The target is the chemotaxis protein CheC from Vibrio europaeus.

Target sequence: MKLNEIQVDYIQEMFNIGLGDAASELSELVQHEVHISVPKFTLLTRDALIETLNLDPDSEVMTVSVELVGELGGNGMLIFPTGNSLSLVQTIVGDTVSDDGLTELEAEVLTEVGGIILNQIISTIASLLKVSVKTQLPVSNHTSIHSALYQNSESQMVIFVGMSFWVEELSVHGDILFLQSDNMVEVFVQEVDKILEELGI

Starting minibinder: MTIEELAREYARRMGEKEPQFREVFDALLEAVRGGDVSSARGAIFHAVMLFKKHEDKFSPDEVEEVKEVFKELLREVNQ

Structure prediction before any mutation:
């Protein structure tokens, strides 16, 4: 699979637009400014992916996952380091909930937040590509990073888009990963090549 | 015309048809001034994607003109 610099930048911009849309929606929900990273599209072996994350693979995290079904196959995942999400949960559920109540609600609230973020990114990309995509309901999990990334992993190569968001006022950050199939990369490349051909490039 | 002159001119002209073009060309200007080639190319692609969404707002002559602008912008950034 061969991707040139122009194709990579085009794909990253599609995710950047989607992440911007998701950040705007999250900002309205939490009533604070949401900052985002520049997305990085990378074609990696499974072994190299672990090194890219720069996190202890055995560290415990909360994840929210959405499976994509249809013309764009793949998995979107939001990762929160343990303990970094409770201020976000409190902001959403309000001041009247005790600390014990916040812990009980964490998975439910993060599932909703992760669903908003992931579905908005997916919806934007599907619109830009003019393809049909269905997302399954978001699923949260409390697991190791290694377990989260290696579930159902039979492929030698993974196509990975990584991005991050953070809310300074709440001291919250999250990482967003999209693990893509080879078929999805072919769809991206075809759309980019079509646009470049129409421009006479 | 310089890449900055093109970006300012077409921010105005395309922004009259769809205001979002102003934001996209402003991002291009910031990336060019910062020397960030990848961000500049990203902004051009954002403009291309936005143009394709709103192509019906442009006459056939304008469409051909805009395509040449995108080609020139990409050529300048890819040097």
């Amino acid at each position: 699979m061969k991707l040139n610099e122009i194709q990579v930048d085009y794909i990253q911009e599609m995710f950047n637009i989607g992440l911007g849309d998701a950040a705007s929606e999250l900002s309205e929900l939490v009533q604070h400014e949401v900052h985002i990273s520049v997305p990085k599209f990378t074609l990696l072996t499974r072994d190299a992916l672990i090194e890219t994350l720069n996190l202890d693979p055995d560290s415990e995290v909360m994840t929210v996952s959405v499976e994509l079904v249809g013309e764009l196959g793949g998995n979107g995942m939001l990762i929160f380091p343990t303990g970094n999400s409770l201020s976000l949960v409190q902001t959403i559920v309000g001041d009247t909930v005790s600390d014990d109540g916040l812990t009980e609600l964490e998975a439910e609230v993060l599932t909703e937040v992760g669903g908003i973020i992931l579905n908005q990114i997916i919806s934007t990309i599907a619109s830009l590509l003019k393809v049909s995509v269905k997302t399954q309901l978001p699923v949260s999990n409390h697991t190791s990073i290694h377990s989260a990334l290696y579930q159902n992993s039979e492929s030698q190569m993974v196509i990975f888009v990584g991005m991050s968001f953070w809310v300074e006022e709440l001291s919250v950050h999250g990482d967003i990963l999209f693990l893509q199939s080879d078929n999805m990369v072919e769809v991206f490349v075809q759309e980019v090549d079509k646009i470049l051909e129409e421009l006479g490039i | 015309m310089t890449i900055e002159e093109l970006a300012r001119e077409y921010a105005r002209r395309m922004g009259e048809k769809e205001p979002q073009f102003r934001e996209v060309f402003d991002a291009l200007l910031e990336a060019v001034r910062g020397g960030d080639v990848s961000s500049a190319r990203g902004a051009i692609f954002h403009a291309v994607m936005l143009f394709k969404k709103h192509e019906d707002k442009f006459s056939p002559d304008e469409v051909e003109e805009v395509k040449e602008v995108f080609k020139e912008l990409l050529r300048e950034v890819n040097q």

All structures here are computed rather than measured, so every effect on binding is a prediction.

## Round 1

K71M with N78W probably binds more loosely than the starting design. Both positions lie on binder helix 4, where Lys71 grazes target Leu199 and Gly200, and Asn78 grazes target Ile6. Larger hydrophobic surfaces might seem to suit those neighbors, but the variant cannot be placed reliably on the target, leaving the cause unclear.

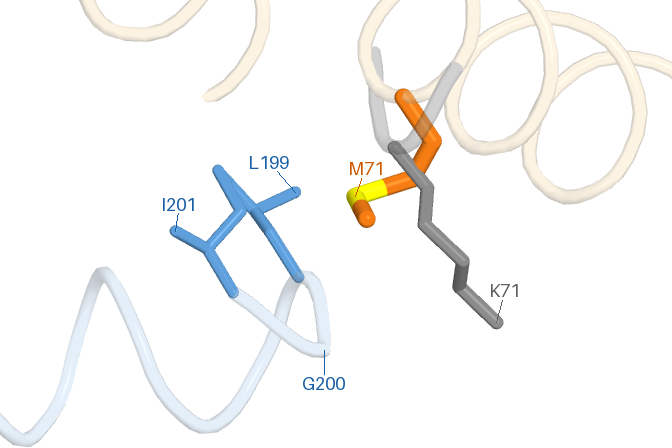
K71M near target Leu199, Gly200 and Ile201, with the old side chain gray, the new one orange and target residues blue. Only one of the repeated predictions is pictured each time, with dashes for its possible hydrogen bonds; some don't hold up in repeat predictions, and the text doesn't count them.

## Round 2

The sequence containing K71L, L74I and N78I is predicted to bind more loosely than the starting design. Besides changing the same peripheral positions, it puts a beta-branched side chain in place of binder Leu74, which rests against target Ile201. Again no dependable complex emerges, and the starting design remains the current lead.

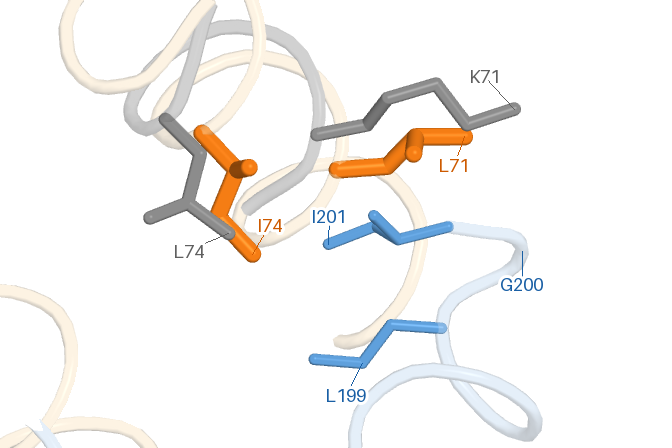
K71L and L74I beside target Leu199, Gly200 and Ile201.

## Round 3

The E9L, G42S and K53R variant shows better predicted binding and becomes the current lead. On binder helix 3, Lys53 had no stable partner, whereas Arg53 forms a salt bridge with target Asp21. Binder Ser42 only brushes target Asp9 and Glu13, and binder position 9, on helix 1, stays out of contact.

The interface also shifts. Binder Phe45 picks up target Leu199 and Ile201, and binder Arg41 now leans on target Ile6. Binder Lys52 loses its salt bridge to target Glu198, and binder Lys67 leaves target Leu199. Arginine's longer reach is an attractive explanation for the gain, but the mutations are not separated.

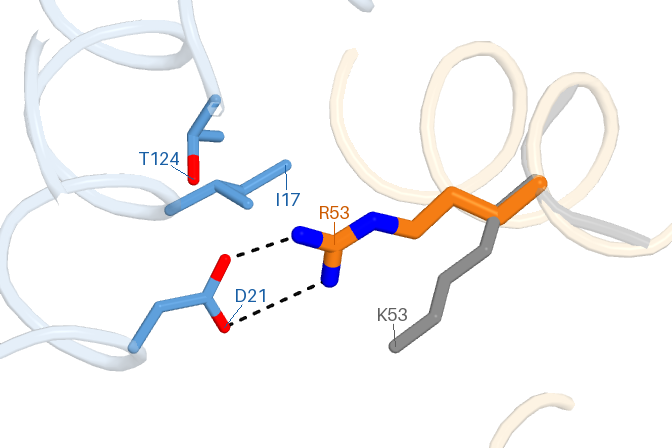
K53R near target Ile17, Asp21 and Thr124, with the old binder laid onto the new pose.

## Round 4

Against the current lead, the predicted outcome for E64V is a wash. Neither glutamate nor valine at this helix 4 position engages the target consistently, which fits the indifference. The mutation is not kept.

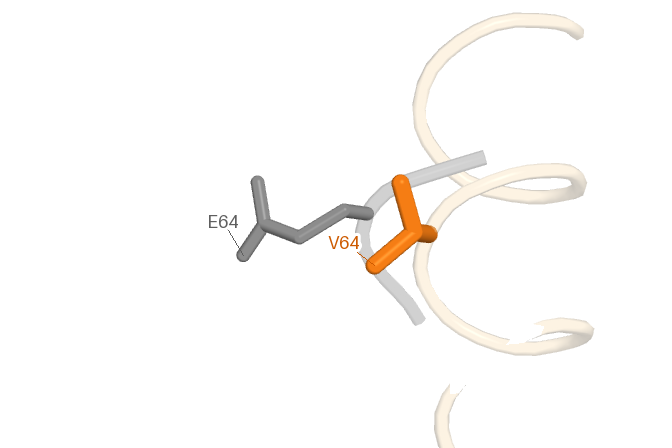
E64V, with no target residue close enough to draw.

## Round 5

The binder with S38Y, F45Y and N78W is expected to bind far less avidly than the current lead. Binder Ser38 had hydrogen-bonded to target Asp9, while Tyr38 merely skims target Glu5. Binder Tyr45 keeps target Ile6, Asp9, Tyr10 and Glu13 but loses Leu196, Leu199 and Ile201.

Binder Trp78 does settle against target Glu5 and Ile6, yet the salt bridge from binder Arg41 to target Asp9 disappears, as does the hydrogen bond from binder His46 to target Glu13. The added bulk may push the binder out of register.

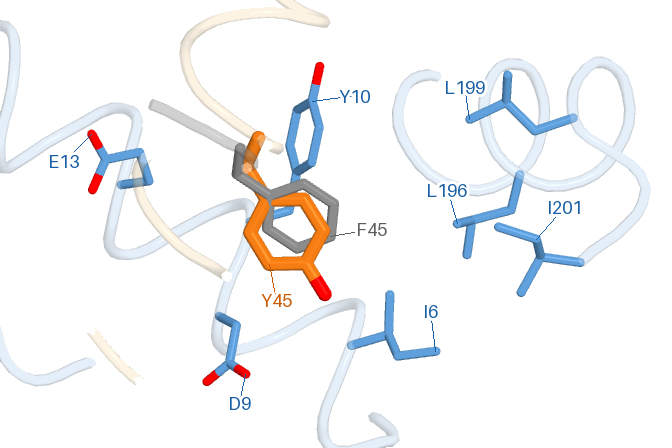
F45Y among target Ile6, Asp9, Tyr10, Glu13, Leu196, Leu199 and Ile201.

## Round 6

A27D, H54N and K57L together are a predicted regression from the current lead. None of these binder positions, on helices 2 and 3, holds a lasting target contact before or after, so the effect is presumably indirect. Binder Ser38 loses target Asp9, binder Phe45 and Leu74 lose target Leu199, and binder Lys52 comes near the like charge of target Lys130. New packing by binder Arg41 and Arg53 apparently does not compensate.

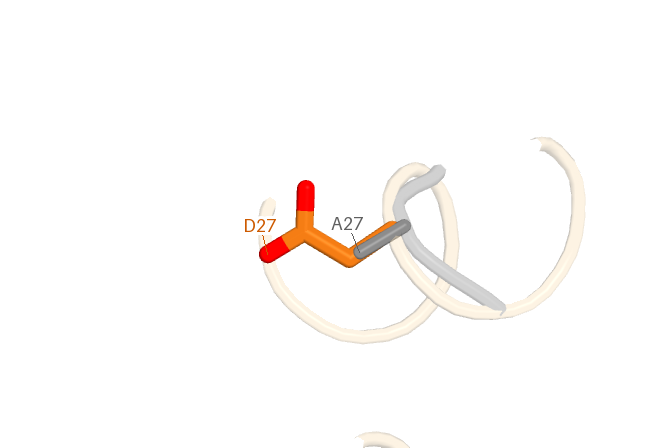
A27D, with no target residue within drawing range.

## Round 7

H46Y with R53H probably binds far more loosely than the current lead. Binder His46 had hydrogen-bonded to target Glu13 and lain against Ile17, and binder Arg53 had paired with target Asp21. The variant has no trustworthy pose. Tyrosine may be too long to preserve the hydrogen bond, and histidine, short and mostly neutral, is a poor substitute for arginine.

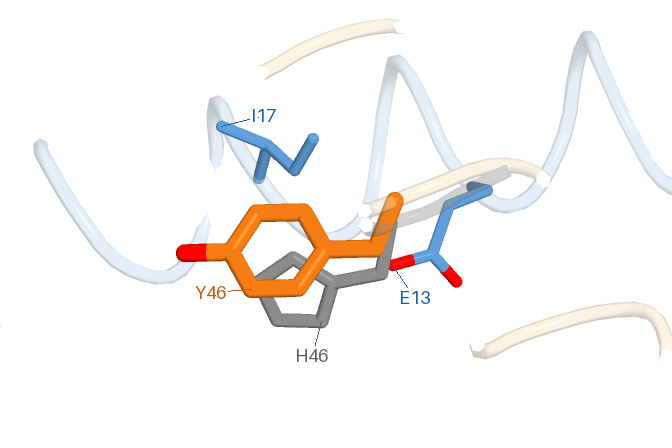
H46Y beside target Glu13 and Ile17.

## Round 8

The sequence containing L29I is predicted to bind much more loosely than the current lead. Neither side chain at this helix 2 position has a steady target partner, yet binder Ser38 loses target Asp9 and binder Phe45 loses target Leu199. Isoleucine's branching may disturb the helical packing that supports the binding face, though the contacts alone cannot establish that.

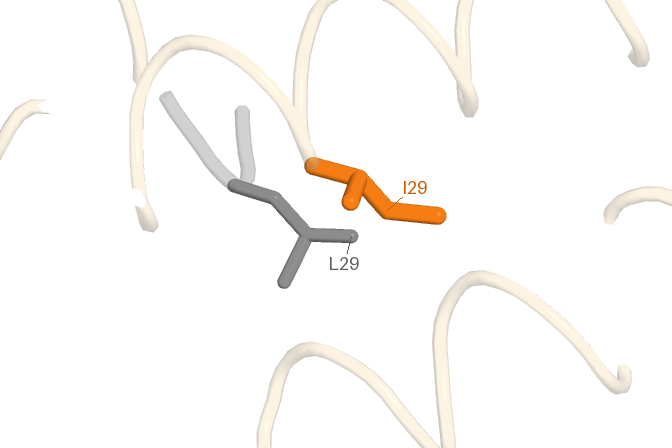
L29I, with no target residue near enough to show.

## Round 9

The R41I, S42E and R53Y variant shows far poorer predicted binding than the current lead, and yields no credible complex. It removes the salt bridges from binder Arg41 to target Glu5 and Asp9, and from binder Arg53 to target Asp21. It also puts a carboxylate where binder Ser42 sat near target Asp9 and Glu13. All of these plausibly work against so acidic a surface.

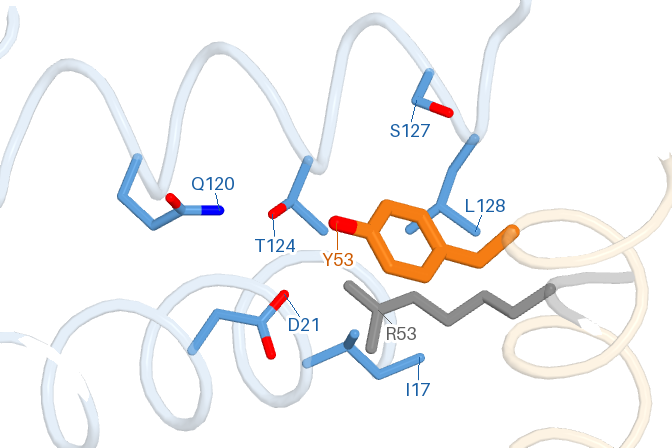
R53Y near target Ile17, Asp21, Gln120, Thr124, Ser127 and Leu128.

## Round 10

For K52E with F70H, the predicted outcome is a large gain, and this becomes the current lead. Binder Lys52 had only glanced off target Tyr10, Leu128 and Ile195, and binder Phe70, on helix 4, off target Leu199. Neither replacement makes a persistent contact here, so the contacts do not explain the gain. Reversing the charge near target Lys130 could help, but that cannot be disentangled from F70H.

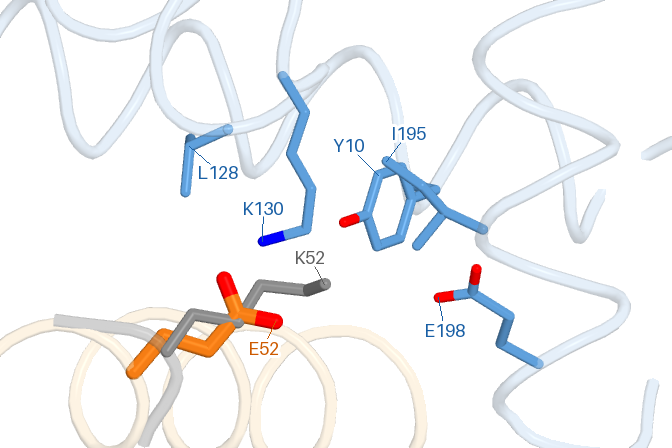
K52E near target Tyr10, Leu128, Lys130, Ile195 and Glu198.

## Round 11

The binder with F45I and L74M is expected to bind far less avidly than the current lead, and no reliable pose is found. Binder Phe45 had spanned target Ile6, Asp9, Tyr10, Glu13, Leu196, Leu199 and Ile201, with binder Leu74 also covering Leu199 and Ile201. Isoleucine probably cannot fill the space of that ring, although the more flexible methionine may contribute too.

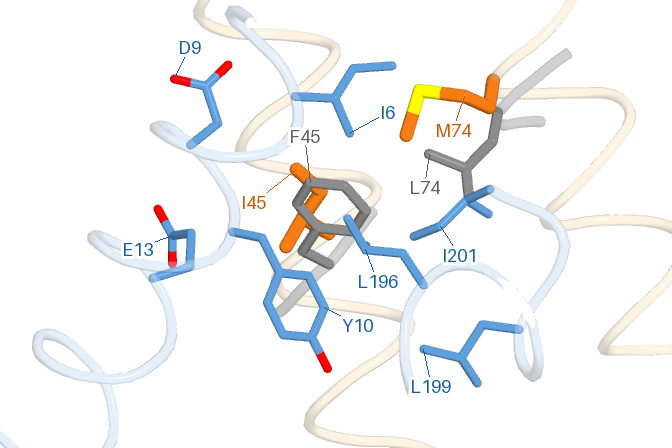
F45I and L74M among target Ile6, Asp9, Tyr10, Glu13, Leu196, Leu199 and Ile201.

## Round 12

R41K, R53L and N78D together are a large predicted regression from the current lead. Binder Lys41 keeps the charge but none of arginine's contacts, suggesting that the guanidinium's reach and geometry matter. Binder Leu53 trades the salt bridge to target Asp21 for packing against Leu128, and binder Asp78 has no regular partner. Binder Glu52 now pairs with target Lys130, but binder Ser38 loses its hydrogen bond and Phe45 slips off target Leu196 and Leu199.

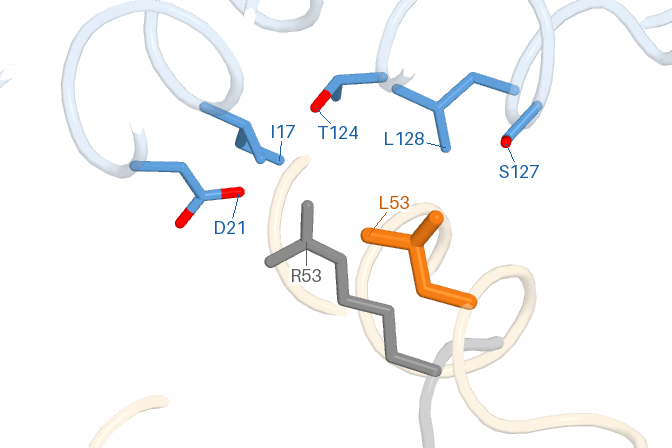
R53L near target Ile17, Asp21, Thr124, Ser127 and Leu128.

## Round 13

F45Y with E64A is probably indistinguishable from the current lead in binding, and is not kept. Binder Tyr45 retains most of the phenylalanine's packing and hydrogen-bonds to the backbone of target Ile6, while binder position 64 remains out of contact. The salt bridge from binder Glu52 to target Lys130 appears again. Tyrosine thus seems tolerable, pointing to S38Y, N78W or the combination as the trouble in round 5.

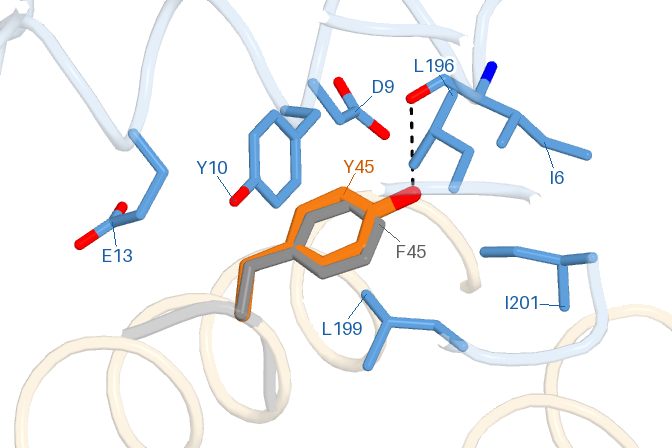
F45Y with target Ile6, Asp9, Tyr10, Glu13, Leu196, Leu199 and Ile201.

## Round 14

The sequence containing A11G is predicted to bind more tightly and becomes the current lead. This position on binder helix 1 has no sustained target contact as either residue, so the interface offers no explanation. Losing the methyl group might let the binder's helices settle differently, but glycine usually destabilizes a helix, and I would not generalize from it.

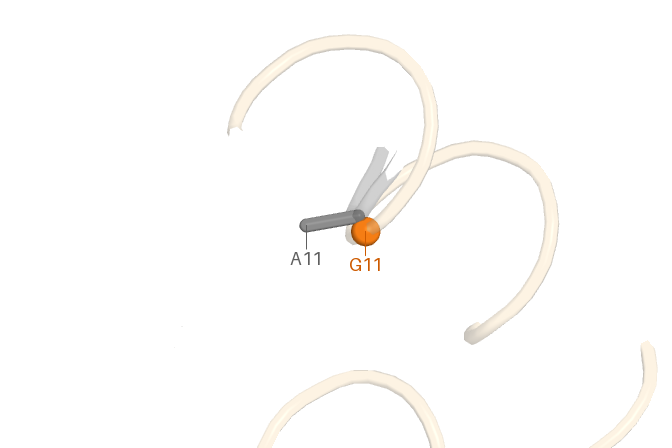
A11G, with no target residue close enough to appear.

## Round 15

The R41E, S42A and F45L variant shows much poorer predicted binding than the current lead. Binder Glu41 still touches target Ile6, but gives up the salt bridges and sets a negative charge beside target Asp9. Binder Leu45 holds only target Asp9 and Tyr10, binder Ala42 just brushes target Glu13, and binder Ser38 loses its hydrogen bond. Charge repulsion and an underfilled hydrophobic patch probably both contribute.

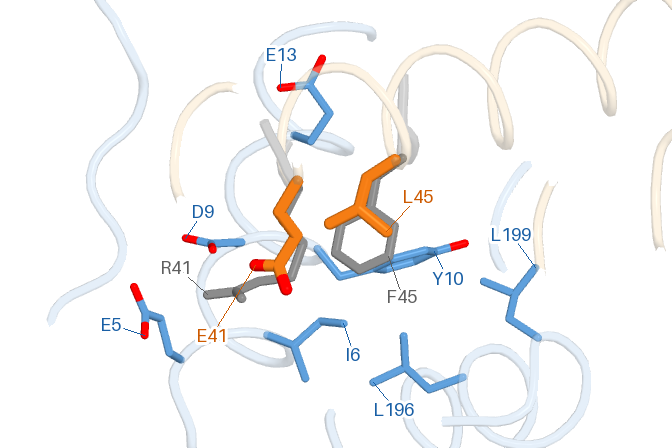
F45L and R41E among target Glu5, Ile6, Asp9, Tyr10, Glu13, Leu196 and Leu199.

## Round 16

Relative to the current lead, the predicted outcome for N78L is a loss. Binder Asn78 only grazed target Ile6 and Ile201, and leucine packs against both, so the contacts would suggest the opposite result. Extra hydrophobic contact at this edge is evidently no guarantee of improvement.

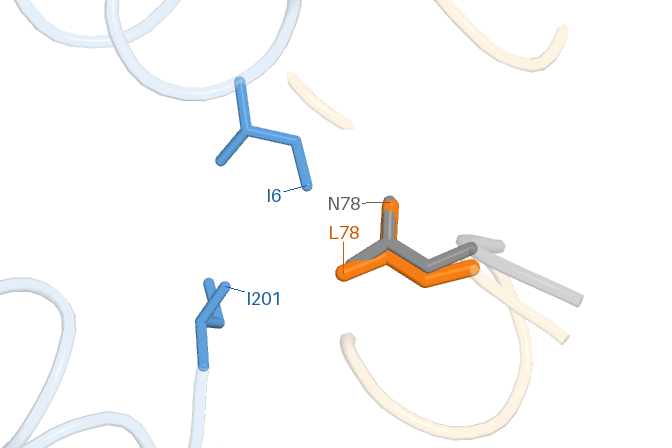
N78L beside target Ile6 and Ile201.

## Round 17

The binder with S38T, F45Y and K71R is expected to bind less avidly than the current lead. Binder Tyr45 again hydrogen-bonds to the backbone of target Ile6 but loses Leu199. Binder Arg71 keeps the lysine's packing against target Leu199 and adds a hydrogen bond to the backbone of Glu198. Binder Thr38, however, fails to keep serine's hydrogen bond to target Asp9, a plausible but unisolated cause of the loss.

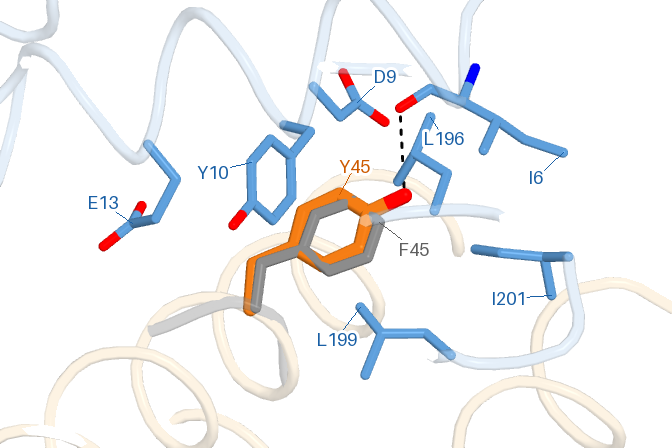
F45Y near target Ile6, Asp9, Tyr10, Glu13, Leu196, Leu199 and Ile201.

## What this target wants from a binder

The best design comes from round 14 and carries E9L, A11G, G42S, K52E, K53R and F70H. It has a confidently modeled interface and is predicted to bind far better than the starting design.

Final sequence: MTIEELARLYGRRMGEKEPQFREVFDALLEAVRGGDVSSARSAIFHAVMLFERHEDKFSPDEVEEVKEVHKELLREVNQ

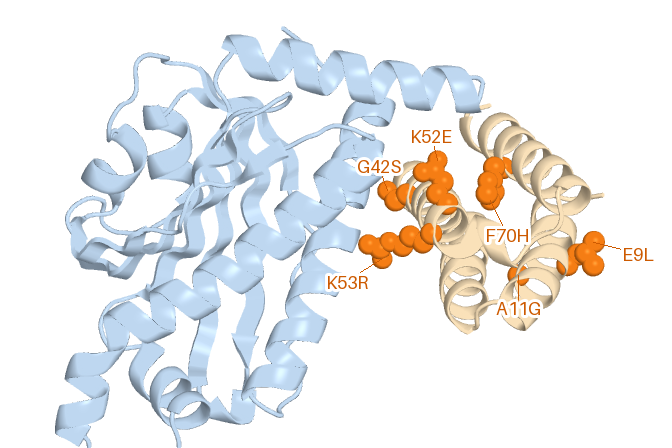
The final complex, with the target pale blue, the binder pale orange and side chains that differ from the start as orange spheres.

The predictions favor an interface carried by binder helix 3, with an aromatic ring at position 45 reaching from target Ile6 and Tyr10 across to Leu196, Leu199 and Ile201. Phenylalanine serves, and tyrosine can be tolerated. Binder Met49, never varied, covers target Tyr10, Met14, Ile17 and Leu128. Binder Val48, Lys71 and Leu74 close around target Leu199, with Leu74 also meeting Ile201.

Around that core, the models favor partners for the target's acidic residues: binder Ser38 for Asp9, Arg41 for Glu5 and Asp9, His46 for Glu13, and Arg53 for Asp21. Binder position 52 appears to suit an acid, since Glu52 pairs with target Lys130 in the final model.

The predictions argue against replacing Arg41 or Arg53, placing acids at binder positions 41 or 42, using an aliphatic residue at 45, or enlarging Ser38, although these mutations were only tested in combinations. Single mutations also caution against leucine at 78 and isoleucine at 29, the latter a reminder that the binder's supporting helices can matter without touching the target.